The target was the bacterial twitching motility protein PilT, with this sequence: MVYVVDTHSFVWFLEDNPRLGAQAKTILSDPSARLVIPTIVLAEIVFLYARKRIGVDVQSVLSHVARSVNCVIYPLDQTVVEFLPTELDIHDAIIVATAKVFRDVLGEEVRIITKNAQIAASGLIPIVW

The starting binder was a helical miniprotein of 79 residues: NWRSEVIRILLEFSGGKDNKLIRELIEEILEEFYSGKFLKRWNEEDDPNYTEEQAEAEAAEAAAEEEEEEAEEAAEAAQ

This is the structural model for those sequences.
Amino acid sequence: MVYVVDTHSFVWFLEDNPRLGAQAKTILSDPSARLVIPTIVLAEIVFLYARKRIGVDVQSVLSHVARSVNCVIYPLDQTVVEFLPTELDIHDAIIVATAKVFRDVLGEEVRIITKNAQIAASGLIPIVW
Amino acid sequence: NWRSEVIRILLEFSGGKDNKLIRELIEEILEEFYSGKFLKRWNEEDDPNYTEEQAEAEAAEAAAEEEEEEAEEAAEAAQ
Repeated sequence: MVYVVDTHSFVWFLEDNPRLGAQAKTILSDPSARLVIPTIVLAEIVFLYARKRIGVDVQSVLSHVARSVNCVIYPLDQTVVEFLPTELDIHDAIIVATAKVFRDVLGEEVRIITKNAQIAASGLIPIVW
Repeated sequence: NWRSEVIRILLEFSGGKDNKLIRELIEEILEEFYSGKFLKRWNEEDDPNYTEEQAEAEAAEAAAEEEEEEAEEAAEAAQ
């Protein structure tokens, strides 16, 4: 099972925020869980930190990933672009498209760790929270 | 500046060279930041009491930041 994270799930995990879903916390805390971080999540963290909305900067995320053998950053590449759904706003679309790359190109079983209502309602990739 | 850092991160991790589709997508990504659309979705998930008035104020703030950054870049280019 591969888990693609969104920005809320990863930031709330790093900040130890109690609003993080119980299943999400269990998965993100498991060193054997295979975690995928889309680069759009890094971009969102840069913006949110600059806007004083979160206390986690992108360097903290990169340091966490560097210490975690189970975390990978997946780039915004042409394969992701080819899988972009049209029914979602671009930030959400990139998260879903990254999951589609792992499911459809890499043959993995995939879920997205999110409470995002638009992603959940799309039915494109199963979610967990 | 957050705009330059976002562009650098998206291109550094893009996995591809100078790709027109990727650059157009980066512009679309930035538009969701500047329009306040992303921040509105973020705050709605973060705070169930978040109001439409707050969203409008934050969108206006983001747009003002974009205008200030563009003016600064234009002024530097003119020197």

The site on PilT had a largely nonpolar stretch that included Leu42, Ala43, Val46 and Phe47, and a further patch formed by Leu76, Ile90 and His91. Charged target residues also contributed, among them the acidic Asp89 and Asp92 and the basic Arg19, Arg51 and Arg53. The binder's first three helices covered most of this surface, while the fourth reached Arg51 and Arg53.

All structures and binding outcomes described here were computed predictions, and none was measured in an experiment. Each design was made by mutating the reference, meaning the best binder so far, which at first was the starting sequence.

Design 1 carried F33Q+F38W+E45F. Binder residues Phe33 and Phe38 both lay against target Glu44, Phe47 and His91, and binder Glu45 hydrogen-bonded to target His8 and Asn116. Computed binding went down, and the mutations were dropped. Trp38 kept the contacts of its predecessor and Phe45 found additional ones, but Gln33 touched only target Phe47, and nearby hydrogen bonds to target Ile90 and His91 disappeared. Replacing a well-packed ring with a polar amide was a plausible cause, although the three mutations were not separated.

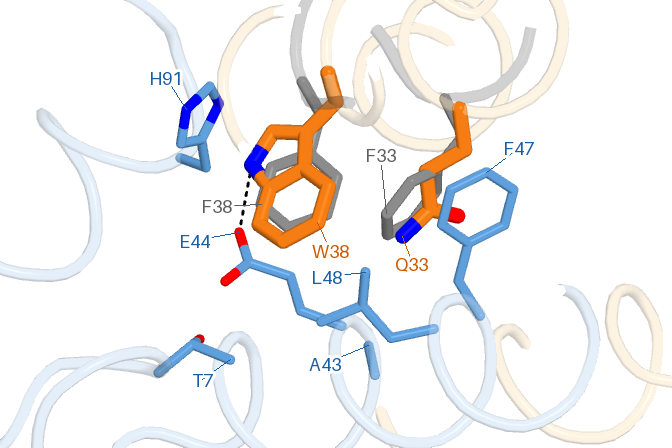
F38W and F33Q are shown near target Glu44, Phe47 and His91, with old side chains in gray, new ones in orange and target residues in blue. The close-ups each come from a single predicted structure, whose polar contacts are dashed; some don't hold up in repeat predictions, and the text doesn't count them.

Design 2 combined R23Q+E28Q+A60E. Of these binder residues, only Glu28 had a steady partner, target Ile90. Computed binding was essentially unchanged, so the reference stayed. Gln28 still touched Ile90, and the other two positions remained out of contact. The contact at position 28 probably relied on the side chain's carbon atoms more than on its charge.

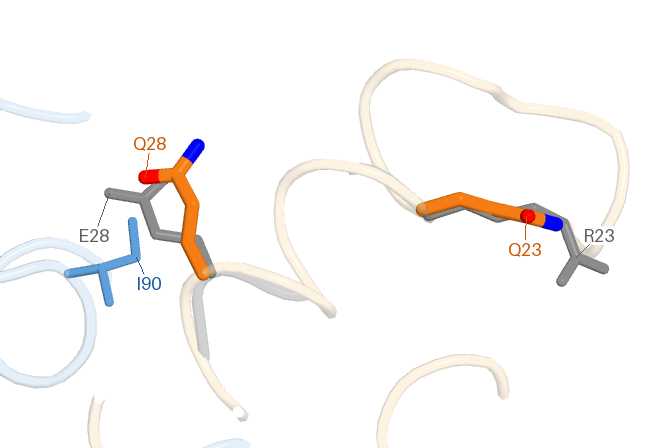
E28Q and R23Q are shown with target Ile90.

Design 3 introduced E32D+F33M+E58D. Binder Glu32 hydrogen-bonded to the backbone of target Ile90 and touched His91, but sat near the like charge of Asp89. Binder Phe33 covered target Ala43, Glu44, Phe47 and His91, and binder Glu58 paired with target Arg53. The modelled interface held level, and the design was set aside. Asp32 now hydrogen-bonded to His91, Asp58 kept the salt bridge, and Met33 lost only Ala43. Methionine appeared to replace the ring more fully than glutamine had, as would suit a nonpolar position.

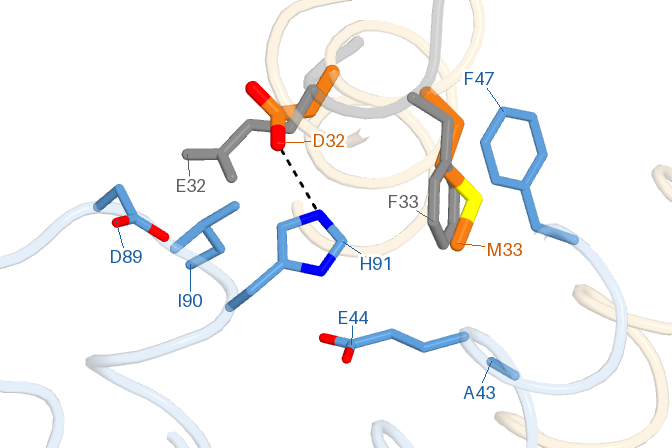
F33M and E32D are shown among target Ala43, Glu44, Phe47, Asp89, Ile90 and His91.

Design 4 made the single mutation F13M in the first helix, where the ring rested against target Thr39, Leu42, Ile73 and Pro75. Computed binding stayed about the same, and Phe13 was retained. Met13 reached all of those residues except Pro75, suggesting that a large nonpolar side chain could serve here without being aromatic.

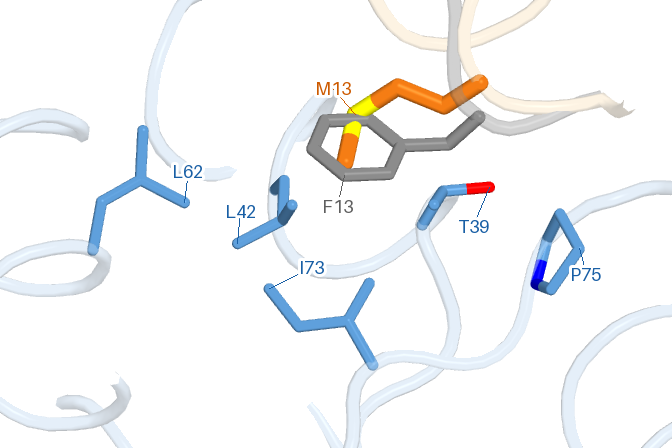
F13M is shown beside target Thr39, Leu42, Ile73 and Pro75.

Design 5 carried L10N+L25V+E65Y. Binder Leu10 touched target Thr39 and Ala43, binder Leu25 sat among target Leu76, Leu84 and Ile90, and binder Glu65 formed a salt bridge with target Arg51. The modelled interface deteriorated, and the reference stood. Asn10 hydrogen-bonded to Thr39 but left Ala43, Val25 exchanged Leu84 for target Val81, and Tyr65 lay against Arg51 with no charge to pair with it. Reduced nonpolar bulk, the missing salt bridge, or both could have been responsible.

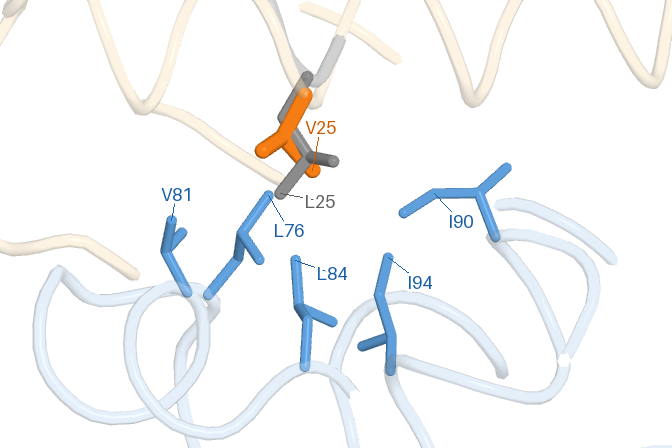
L25V is shown with target Leu76, Val81, Leu84 and Ile90.

Design 6 combined L10F+E28K+R41Y. In the reference, Leu10 met target Thr39 and Ala43, Glu28 met target Ile90, and Arg41 formed salt bridges with target Asp89 and Asp92. There was no clear change in computed binding, and nothing was carried forward. Phe10 added contacts with target Ile40 and Leu76, and Lys28 stayed on Ile90, whereas Tyr41 only grazed the target. Extra packing may have offset the lost salt bridges, so a neutral total did not prove that each mutation was neutral.

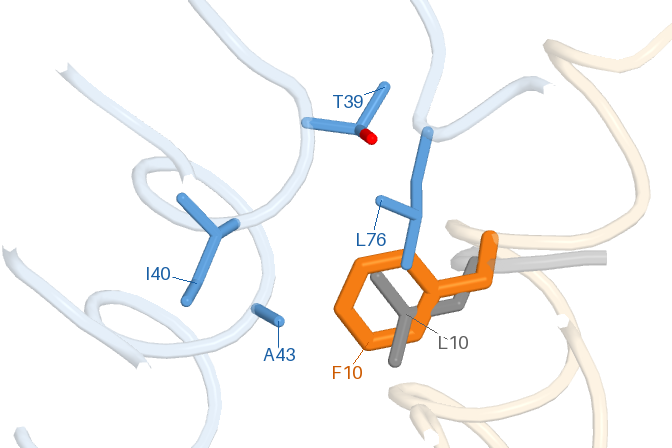
L10F is shown against target Thr39, Ile40, Ala43 and Leu76.

Design 7 tested V6I, at a first-helix position facing target Ala43 and Val46. The modelled interface was no better or worse, and Val6 remained. Isoleucine touched the same residues, so its extra carbon apparently found nothing useful to fill.

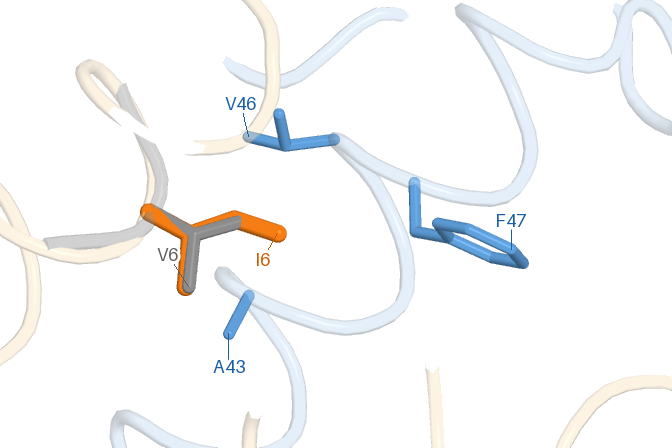
V6I is shown next to target Ala43, Val46 and Phe47.

Design 8 introduced G16Q+E45M+E58D. Gly16, in a binder loop, had no steady target contact. Binder Glu45 hydrogen-bonded to target His8 and Asn116 but lay near the negative charge of target Asp6, and binder Glu58 paired with target Arg53. Computed binding went up, and this design became the reference with all three mutations.

Gln16 made a hydrogen bond to the backbone of target Gln78, Met45 settled against target His8 and Lys115, and Asp58 only brushed Arg53. The new loop contact and the relief of charge repulsion were both reasonable explanations, but neither was tested alone.

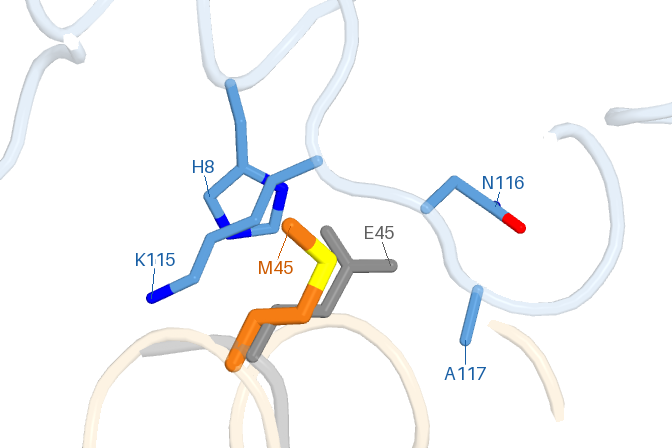
E45M is shown with target His8, Lys115 and Asn116.

Design 9 applied I22V+E28Q+R41K to the new reference. There Ile22 touched target Leu76 and Asp77, Glu28 touched target Ile90, and Arg41 paired with target Asp89. Computed binding held steady, and the mutations were not kept. Val22 lost Asp77, Gln28 stayed on Ile90, and Lys41 formed salt bridges with both Asp89 and Asp92 of the target. Either positive side chain seemed to suit this acidic patch.

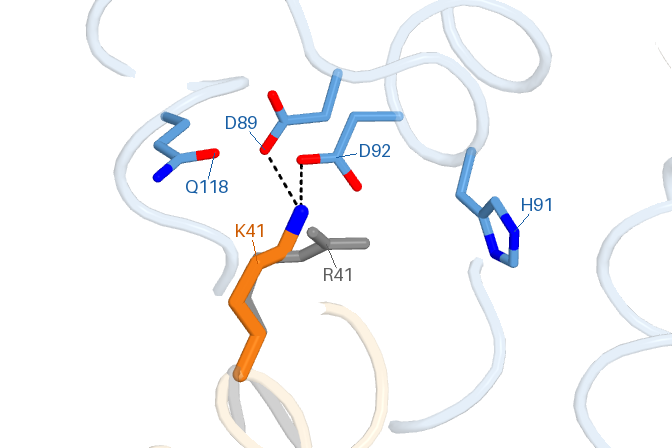
R41K is shown near target Asp89, His91 and Asp92.

Design 10 made E70I in the fourth helix, at a position with no steady target contact. The modelled interface was much as before, and the reference was retained. Ile70 also made no contact, which probably explained why so large a chemical change mattered so little.

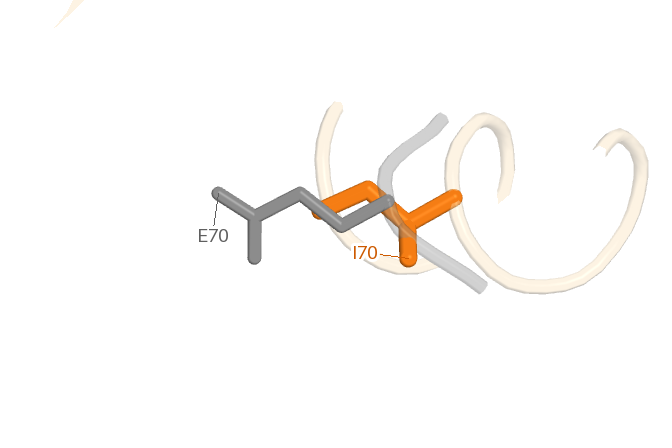
E70I is shown with the old binder laid onto the new pose and no target residue close enough to draw.

Design 11 tried V6I in the current background, where Val6 still faced target Ala43 and Val46. Computed binding again remained level, and valine stayed. Ile6 had the same partners, supporting the view that either branched side chain fitted this spot.

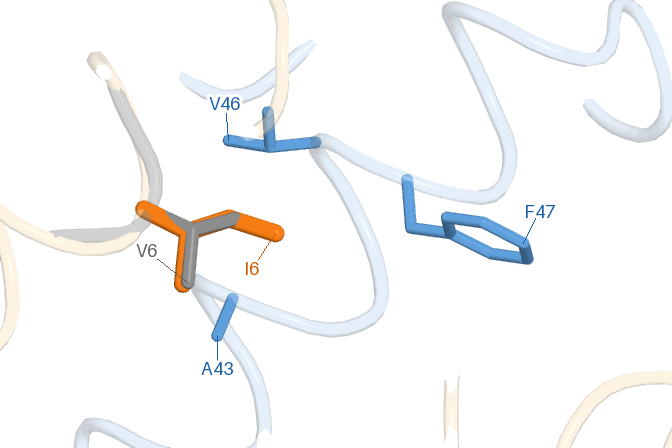
V6I is shown with target Ala43, Val46 and Phe47.

Design 12 carried E32N. Binder Glu32 lay against target Ile90 and His91, hydrogen-bonded to the Ile90 backbone, and sat close to the acidic Asp89. The modelled interface neither improved nor deteriorated, so Glu32 was kept. Asn32 removed the repulsion and hydrogen-bonded to Asp89 and His91, but it gave up Ile90, and binder Ile29 lost its hold on His91. These gains and losses may have cancelled.

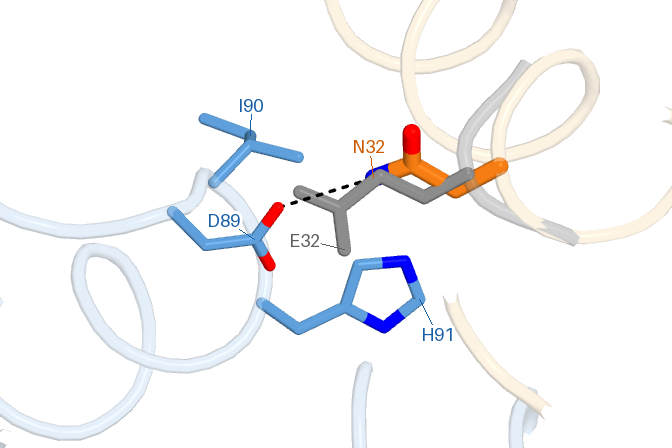
E32N is shown beside target Asp89, Ile90 and His91.

Design 13 tested E5L, where the binder's glutamate leaned on target Val46. Computed binding showed no real change, and the reference stood. Leu5 touched Val46 and nothing more, so a more hydrophobic side chain apparently had little further surface to bury.

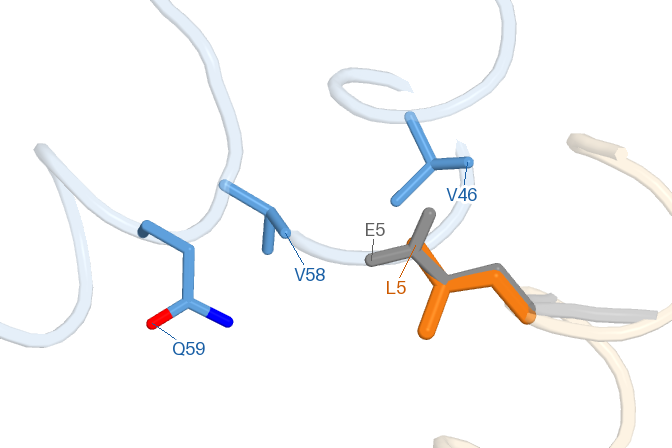
E5L is shown with target Val46, Val58 and Gln59.

Design 14 made W2P at the start of the first helix, where the tryptophan lay against target Phe47 and Ala50. The modelled interface improved greatly, and this design became the reference.

Pro2 itself touched only Ala50. Elsewhere, binder Tyr34 came into contact with target Phe47, binder Leu25 with target Leu76, and binder Arg41 with target Asp92, while some other contacts were lost. Proline often suits the first turn of a helix, where its restricted backbone fits and its missing amide hydrogen is not needed for helical bonding. It may have steadied the helix, and removing the bulky indole may have let the binder settle differently around Phe47. The contacts alone did not explain the size of the gain.

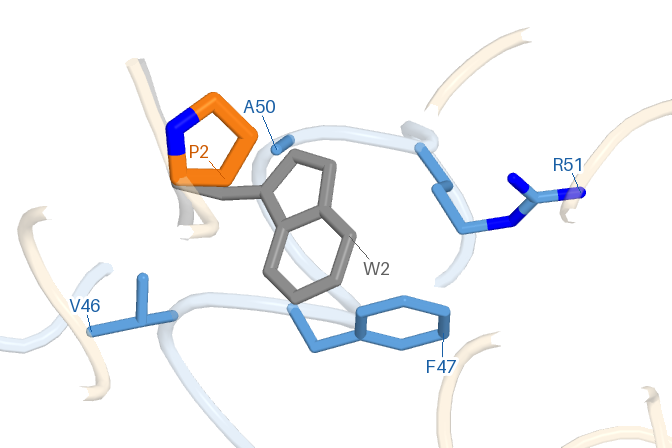
W2P is shown near target Val46, Phe47, Ala50 and Arg51.

Design 15 combined L10E+E32R+F38L. Binder Leu10 touched target Thr39 and Ala43, binder Glu32 touched target Ile90 and His91, and binder Phe38 nestled among target Glu44, Phe47, Leu48 and His91. Computed binding went down sharply, and the design was discarded.

Glu10 hydrogen-bonded to Thr39 and the backbone of target Ile40 but left Ala43. Arg32 gained a salt bridge to target Asp89 while binder Lys37 lost its own, and Leu38 no longer reached Leu48 or His91. Likely costs were stripping water from a charge at position 10 and underfilling the space at position 38, though their shares were unknown. New polar bonds were evidently no guarantee of a better prediction.

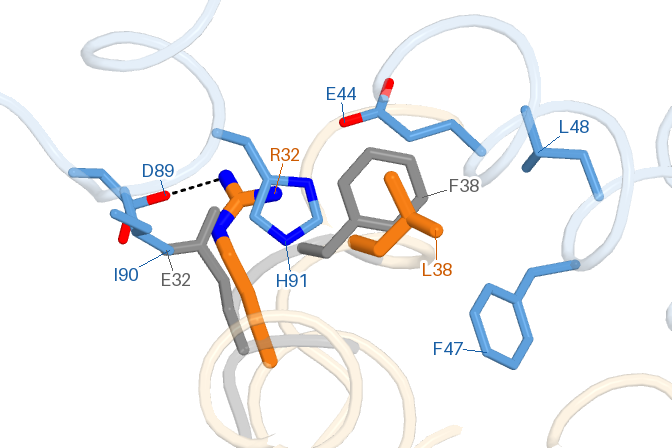
E32R and F38L are shown among target Glu44, Phe47, Leu48, Asp89, Ile90 and His91.

Design 16 introduced R41P in the third helix, where the arginine paired with target Asp89 and Asp92. The modelled interface deteriorated, and Arg41 was retained. Pro41 made no steady target contact. The lost salt bridges probably mattered, but design 6 had tolerated their loss alongside other mutations, so disruption of the helix by an internal proline may also have contributed.

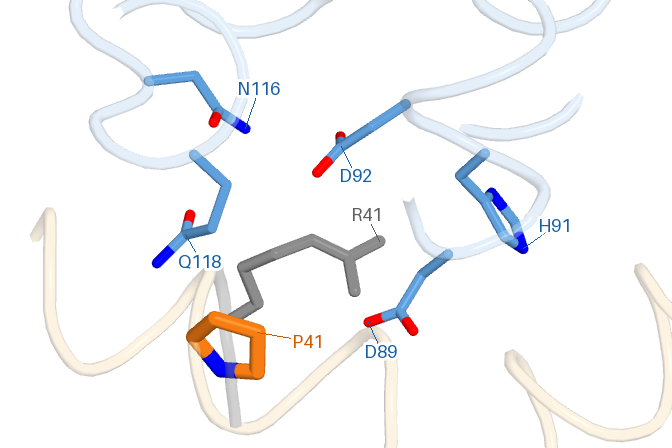
R41P is shown with target Asp89, His91 and Asp92.

Design 17 carried M45L, at a binder residue that now touched target His8, Lys115 and Asn116. Computed binding was about equal to that of the reference, which kept Met45. Leu45 preserved the His8 and Lys115 contacts and was likewise uncharged, which probably made it an adequate substitute.

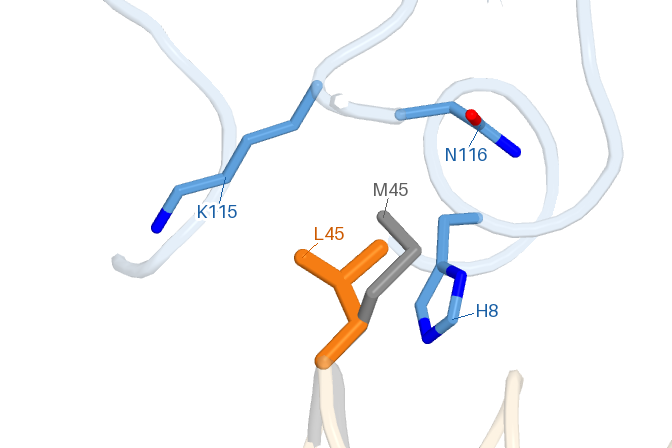
M45L is shown beside target His8, Lys115 and Asn116.

Design 18 tested P2N, replacing the proline that touched target Ala50. Computed binding went down, and Pro2 stayed. Asn2 still touched Ala50, but nearby binder Val6 lost contact with target Ala43. Since asparagine is also much smaller than tryptophan, the result suggested that proline offered something beyond reduced bulk, perhaps its rigid backbone or its nonpolar ring.

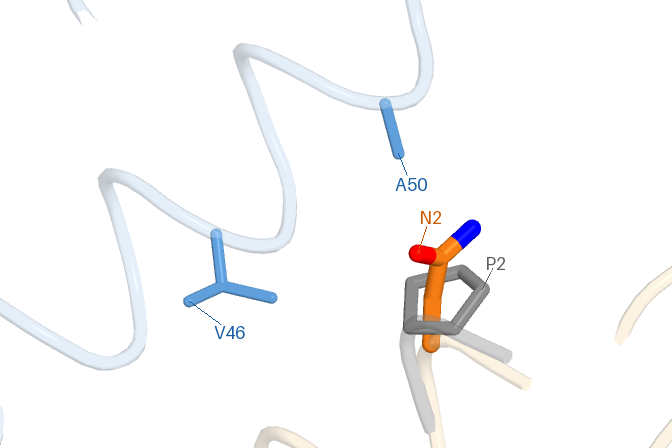
P2N is shown with target Val46 and Ala50.

The best binder overall was design 14, which differed from the start by W2P+G16Q+E45M+E58D. Its computed binding was far above that of the starting design, and its interface was predicted with confidence. Its sequence was: NPRSEVIRILLEFSGQKDNKLIRELIEEILEEFYSGKFLKRWNEMDDPNYTEEQAEADAAEAAAEEEEEEAEEAAEAAQ

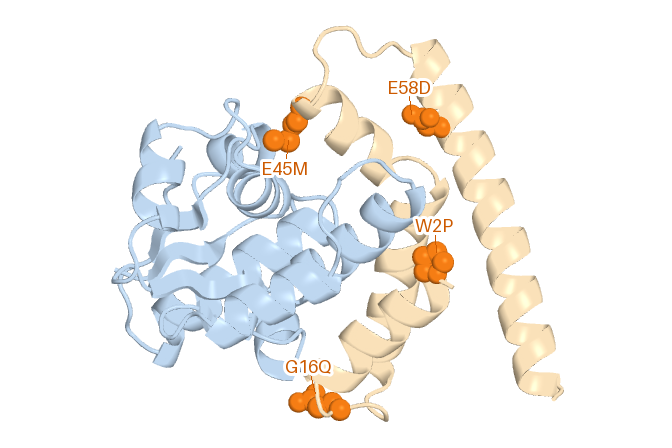
The whole final complex is shown with the target in pale blue, the binder in pale orange and the side chains that differ from the start as orange spheres.

Taken together, the predictions favored a binder with a broad nonpolar face. On the first helix, Val6, Ile9, Leu10 and Phe13 covered the target surface around Thr39, Leu42, Ala43 and Val46. Binder Leu25 and Ile29 met the patch around target Leu76, Ile90 and His91. The rings of binder Phe33 and Phe38 lay against target Phe47 and His91, and binder Trp42, which was never varied, reached target His8 and Leu48. Nonpolar substitutes such as isoleucine at position 6 or methionine at 13 or 33 were tolerated.

Around that face, the clearest predicted preference was for proline at binder position 2. The predictions also favored arginine or lysine at 41, opposite target Asp89 and Asp92. Glutamine at 16 and methionine at 45 were favored as part of a combination, with leucine serving equally at 45. Binder positions 5, 28 and 70 accepted quite different side chains, and 32 accepted shorter polar ones. The changes to avoid, by these predictions, were proline at 41, asparagine in place of Pro2, and combinations that put polar or charged residues at 10 or 33 or shrank the side chains at 25 or 38.